# Designing a minibinder for a SnoaL-like domain protein

The target is a SnoaL-like domain protein from Actinomycetes: MSHADQNTTTQTDVAVRELLDRFQSAWTSNDADAVAEMYTEDATLVMTGLVLDSKDAIREFMRAAFDGPMRGSRPLNEPRIIRRTGADTAVVVSDLGILLDGQTELAESDKRVATFVLARADGVWRVTAYHNCPA

The starting design is a helical minibinder of 69 residues: MSSKERRARAVSKVYAAIEAYLIIERLKGEGLTPGQLLERIVDEASAKLGIDRALVREVAREVMAEVAR

Predicted structure:
């Protein structure tokens, strides 16, 4: 691996971890606008029974979730794989779950594995596709 | 009902449906009648999510019908 390739991989790892930290903070604040800004305008979010196909759809879903069943919740996200797939693209696979208000441990049935497809535009990395399934 | 309340209800239905699917999968093969399964879904999902039992029941009936096809 060339020196330039190592520098790019290291920069991608840093940028990805910074993105995940911002996501953690935005979600824990139950701030739907801040969560939505982690996504591209045309991002897709998919999970069982749900397909959202824009940042605006994601924002409204998260606003309603934070006004309802996800109020006071916080995410647990442990990246397992971070790999670059192009100059401005990356994939992250995480062990993921959401702790509901008052919970201290994630139940086995609530554990997810998630794939994030990331895109960089104007130096900013965002999620352009998200998919999770039960672990 | 306000716009905020309508949106929160719609999201609650999504999460209730997810829980219903998971509970049905977990309890398959237990020999439960449809009525027994429905009550298990309502009890568990409403308690977990902190949402209205009537809303969960509505969703659970829909999910059970869909799965039975």
């Amino acid at each position: 691996m060339s020196h330039a390739d190592q520098n790019t991989t290291t920069q991608t790892d840093v940028a990805v971890r910074e993105l995940l930290d911002r996501f953690q903070s935005a979600w824990t604040s139950n701030d739907a606008d801040a969560v939505a800004e982690m996504y591209t305008e045309d991002a897709t979010l998919v999970m069982t029974g749900l397909v959202l196909d824009s940042k605006d759809a994601i924002r409204e879903f998260m606003r309603a979730a934070f006004d309802g069943p996800m109020r006071g919740s916080r995410p647990l996200n442990e990246p397992r794989i971070i790999r670059r797939t192009g100059a401005d693209t990356a994939v992250v696979v995480s062990d993921l779950g959401i702790l509901l208000d008052g919970q201290t441990e994630l139940a086995e049935s609530d554990k997810r594995v998630a794939t994030f497809v990331l895109a960089r535009a104007d130096g900013v990395w965002r999620v352009t596709a998200y998919h999770n399934c039960p672990a | 009902m306000s716009s905020k309340e309508r949106r929160a209800r719609a999201v609650s239905k999504v999460y209730a449906a997810i829980e219903a699917y998971l509970i049905i999968e977990r309890l398959k093969g237990e020999g439960l009648t449809p009525g027994q399964l429905l009550e298990r879904i309502v009890d568990e999902a409403s308690a977990k999510l902190g949402i209205d039992r009537a809303l969960v029941r509505e969703v659970a009936r829909e999910v059970m019908a869909e799965v039975a096809r």

The target site combines strand residues (Met47, Leu50, Arg112), helix residues (Glu60, Phe61, Ala64, Ala65, Ser109, Asp110) and loop residues (Thr48, Gly49, Gly68, Pro69, Met70, Leu100). All structures and binding effects here come from computation rather than experiment.

Each design is made from the running best and compared with it. At first that is the starting binder, which cannot be placed on the target with confidence.

## Lys48Gln

Lys48Gln, in the binder's second helix, is predicted to be deleterious. It trades a positive charge for a neutral amide, but neither version has a reliable pose, so contacts cannot explain the loss.

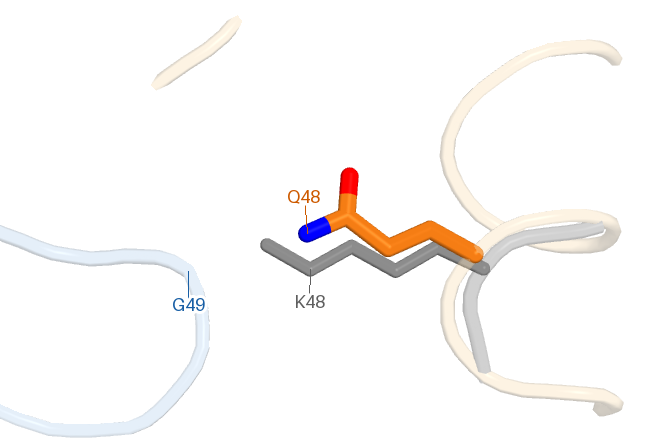
Lys48Gln near target Gly49, with the old binder laid onto the new pose, the old side chain in gray, the new one in orange and the target's residues in blue. Throughout, dashed lines are the polar contacts of just the one model drawn; the discussion ignores those that don't recur across predictions.

## Lys48His

With Lys48His, the modelled interaction gets weaker. Histidine is shorter than lysine and mostly uncharged, and the binder's placement remains uncertain.

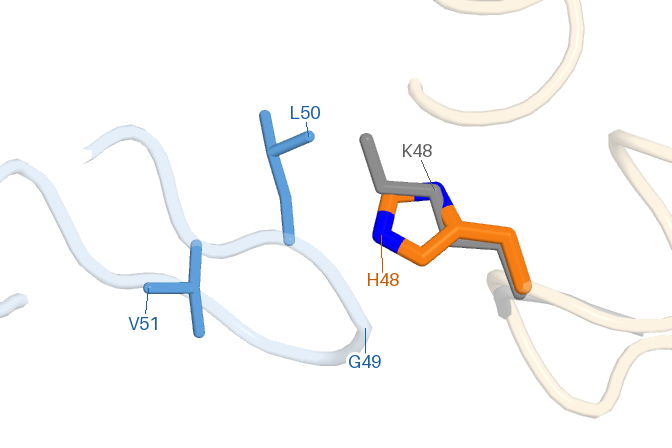
Lys48His near target Gly49, Leu50 and Val51, with the old binder laid onto the new pose.

## Arg7Phe and Lys48Tyr

Pairing Arg7Phe in the first helix with Lys48Tyr in the second is computed to be unfavorable. Two positive side chains become aromatic without producing a clear binding mode, and their effects cannot be separated.

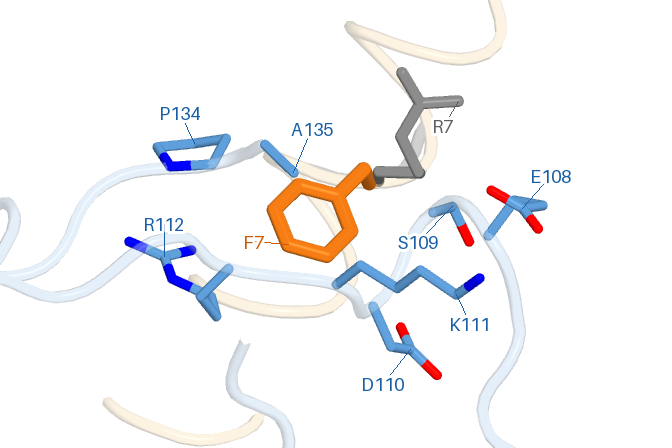
Arg7Phe near target Ser109, Asp110 and Arg112, with the old binder laid onto the new pose.

## Val11Ile

Val11Ile, in the first helix, makes the modelled interaction weaker. The side chain gains one carbon, but there is no trustworthy pose to interpret. The starting design is still the running best.

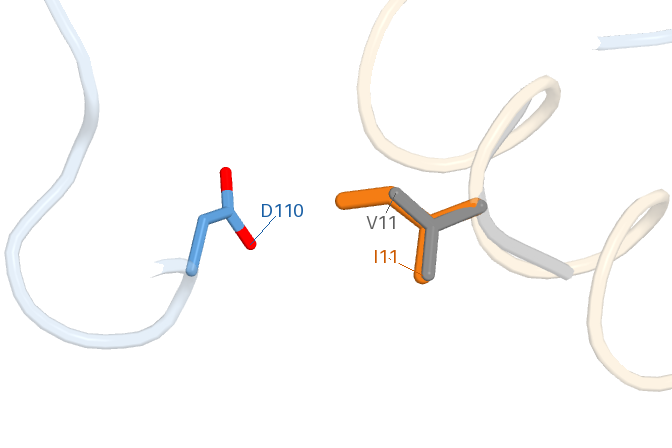
Val11Ile near target Asp110, with the old binder laid onto the new pose.

## Val14Trp and Leu49Phe

With Val14Trp in the first helix and Leu49Phe in the second, the modelled interaction gets much stronger, and the binder takes up a well-defined position. Trp14 rests against target Met47, Leu50 and Phe61 and hydrogen-bonds to the backbone of target Thr48. Phe49 meets target Pro69, Met70 and Leu100.

Broad aromatic rings plausibly suit these nonpolar patches, although neither substitution can take the credit alone. Both are carried forward in the new running best.

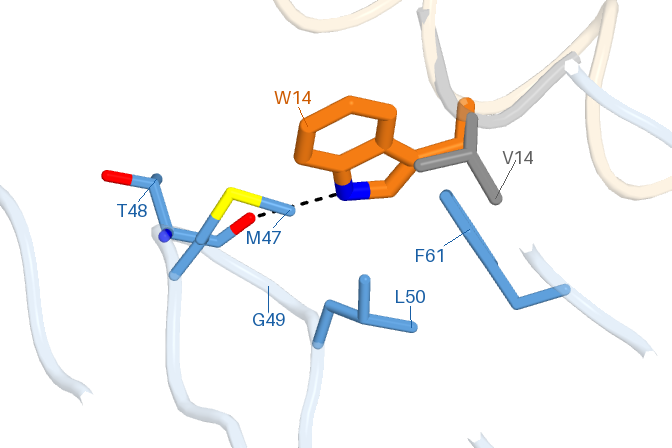
Val14Trp with target Met47, Thr48, Gly49, Leu50 and Phe61.

## Ala10Phe

Ala10Phe is predicted to be strongly deleterious. Binder Ala10, a helical turn from Trp14, makes no consistent contact with the target, yet phenylalanine here leaves the pose uncertain. The ring may crowd the neighboring interface, though no direct contact accounts for the result.

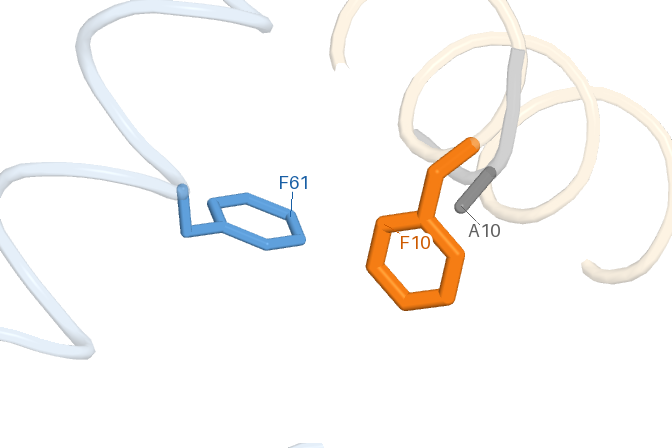
Ala10Phe near target Phe61, with the variant laid onto the earlier design's pose.

## Phe49Tyr

The modelled interaction gets much weaker with Phe49Tyr. The phenylalanine lies against target Pro69, Met70 and Leu100, and adding one hydroxyl costs the binder its defined placement. A likely reason is that the polar group would have to shed water in a patch with little to offer in return.

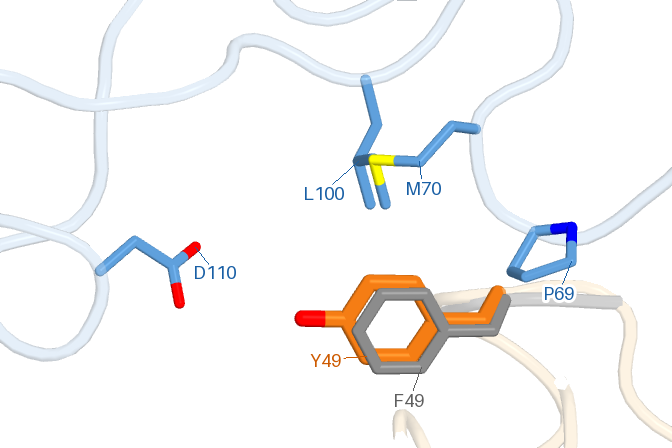
Phe49Tyr with target Pro69, Met70, Leu100 and Asp110, the variant laid onto the earlier design's pose.

## Trp14Asn

Trp14Asn is computed to be highly unfavorable, and no reliable pose remains. Asparagine can donate a hydrogen bond, but it is probably too short and polar to cover target Met47, Leu50 and Phe61 while reaching the Thr48 backbone as tryptophan does.

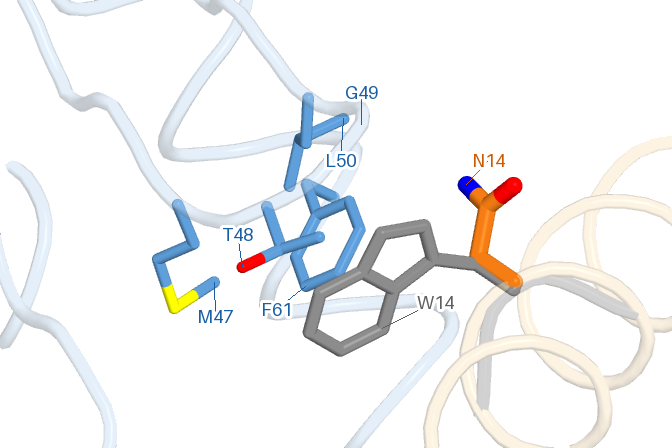
Trp14Asn with target Met47, Thr48, Leu50 and Phe61, the variant laid onto the earlier design's pose.

## Val11Ile in a different background

Val11Ile, now made in the binder carrying Trp14 and Phe49, is predicted to be strongly deleterious. This time there is an interface to inspect: Val11 nestles against target Phe61, Ala64 and Ala65. With isoleucine the placement becomes uncertain, which suggests that the fit against this target helix has little room for even one more carbon.

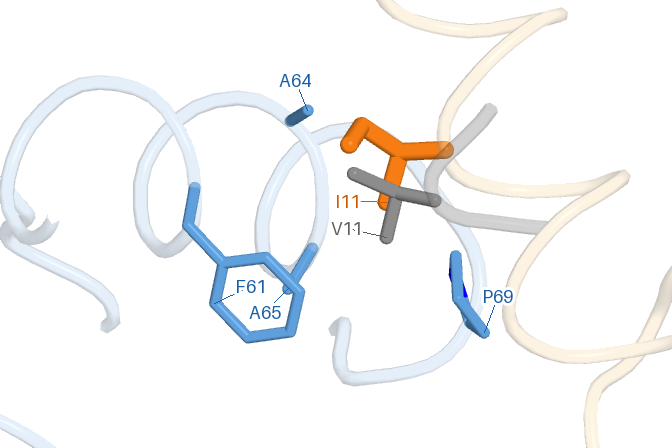
Val11Ile with target Phe61, Ala64, Ala65 and Pro69.

## Glu19Lys

Glu19Lys, in the first helix, leaves the modelled interaction far weaker. Binder Glu19 sits close to target Asp110, so reversing its charge might seem to turn repulsion into attraction. Instead the binder loses its clear pose, a result the contacts do not explain.

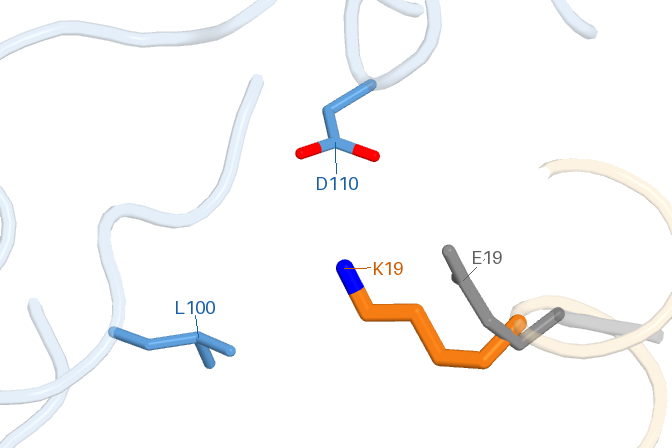
Glu19Lys with target Leu100 and Asp110.

## Glu19Tyr

Glu19Tyr is also computed to be highly unfavorable. A neutral ring removes the like-charge pairing with target Asp110, but the pose again becomes unreliable. The glutamate may serve a purpose that its target contacts do not reveal, and it stays.

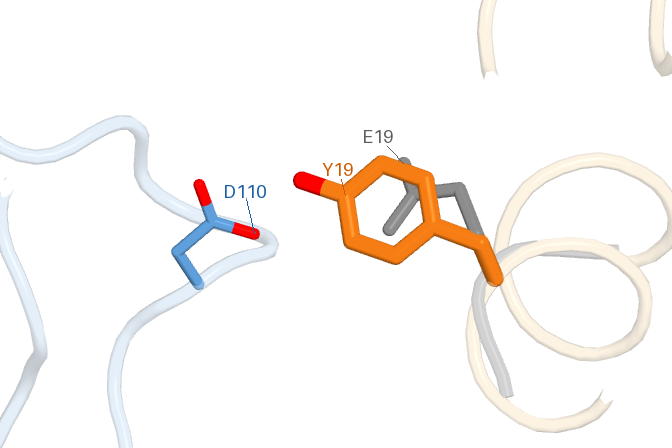
Glu19Tyr near target Asp110, with the variant laid onto the earlier design's pose.

## Tyr15Val

With Tyr15Val, the modelled interaction weakens sharply. Binder Tyr15, next to Trp14, spans target Phe61, Ala65, Pro69 and Met70, whereas the valine design has no dependable pose. Valine is hydrophobic, but it probably lacks the reach to cover both the target helix and the adjoining loop.

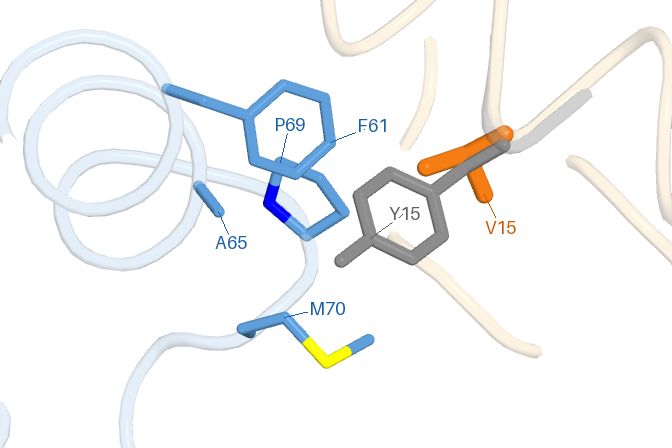
Tyr15Val with target Phe61, Ala65, Pro69 and Met70, the variant laid onto the earlier design's pose.

## Lys48Tyr

As a single substitution, Lys48Tyr is predicted to be strongly deleterious. In the running best, binder Lys48 leans on target Leu100 and forms a salt bridge with target Asp110. Tyrosine offers nonpolar surface but no positive charge, which may be why the placement becomes uncertain. The Val14Trp and Leu49Phe design remains the running best.

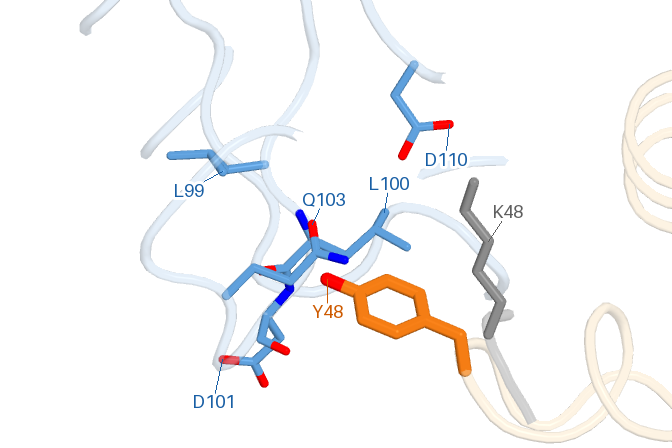
Lys48Tyr near target Leu100, Asp101 and Asp110, with the variant laid onto the earlier design's pose.

## Arg7Thr

Arg7Thr is computed to be highly favorable. Binder Arg7 forms a salt bridge with target Glu60, while the threonine only grazes target Glu60 and Ala64.

Giving up a salt bridge is no obvious route to a gain, so the contacts alone do not explain this one. Exposed charge pairs often contribute little, and a compact side chain may be easier to accommodate here. Thr7 joins the running best.

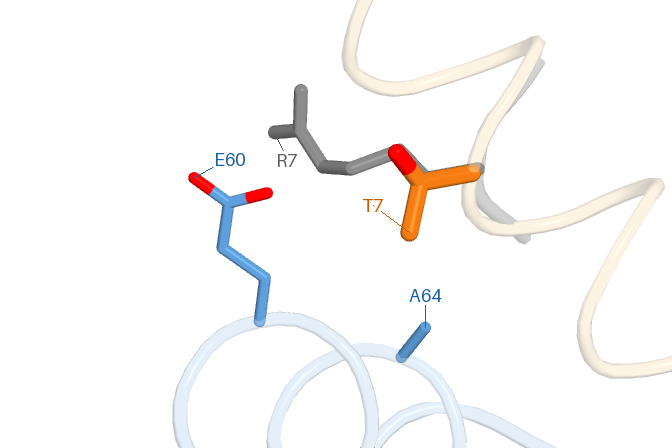
Arg7Thr with target Glu60 and Ala64.

## Ile18Gln

Ile18Gln, in the first helix, is predicted to be beneficial. Isoleucine simply rests against target Thr48, whereas glutamine hydrogen-bonds to that residue's backbone. Loops often expose backbone groups, so an amide is plausibly the better partner.

Elsewhere, binder Thr7 now settles against target Glu60, which may also contribute. This design becomes the running best.

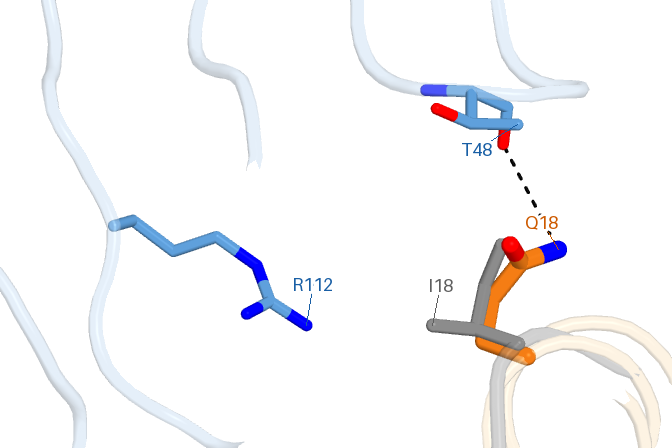
Ile18Gln with target Thr48 and Arg112.

## Val11Phe and Trp14Arg

When Val11Phe and Trp14Arg are combined, the modelled interaction gets much weaker and the pose is no longer defined. Phenylalanine may overfill the space valine occupies against target Phe61, Ala64 and Ala65. Arginine brings a charge to where tryptophan covers target Met47, Leu50 and Phe61. Either or both could be responsible, and neither is kept.

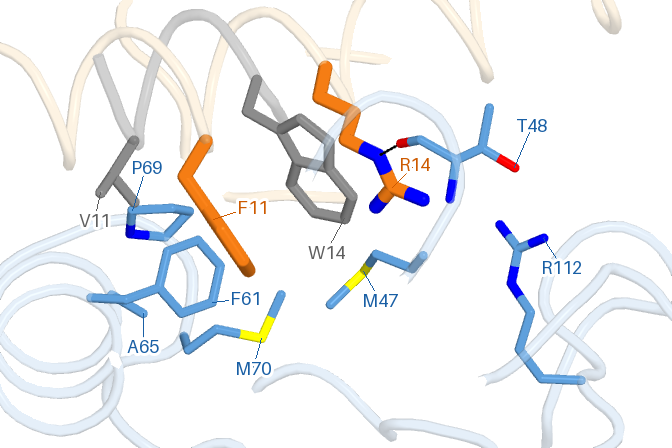
Val11Phe and Trp14Arg with target Met47, Thr48, Phe61, Ala65, Pro69, Met70 and Arg112.

## The design with Arg7Thr, Val14Trp, Ile18Gln and Leu49Phe

The best design overall carries these four substitutions. Its interface is predicted with confidence, and its modelled interaction is far stronger than that of the starting binder.

Its sequence is: MSSKERTARAVSKWYAAQEAYLIIERLKGEGLTPGQLLERIVDEASAKFGIDRALVREVAREVMAEVAR

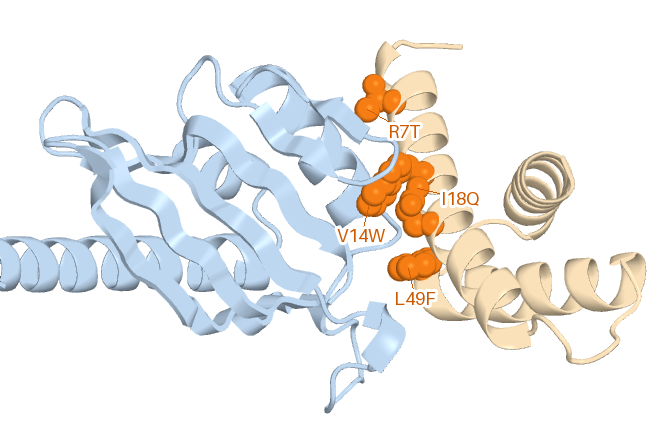
The whole final complex, with the target in pale blue, the binder in pale orange and the side chains that differ from the start as orange spheres.

## What this target wants from a binder

The predictions favor an aromatic core spread over two binder helices. Trp14 covers target Met47, Leu50 and Phe61 and hydrogen-bonds to the Thr48 backbone. Tyr15 reaches from target Phe61 and Ala65 to Pro69 and Met70, and Phe49 continues across that loop to target Leu100. Beside these rings, a small valine at binder position 11 fits against the target helix.

Around the core, the predictions favor polar side chains: a compact threonine at binder position 7 against target Glu60, a glutamine at 18 for the target's Thr48 backbone, and a lysine at 48 for target Leu100 and Asp110. Glutamate at binder position 19 is preferred to lysine or tyrosine, despite the nearby negative charge.

The computed results argue against adding bulk at binder positions 10 and 11, shrinking the aromatic side chains at 14 and 15, putting a hydroxyl on Phe49, or giving up the lysine at 48.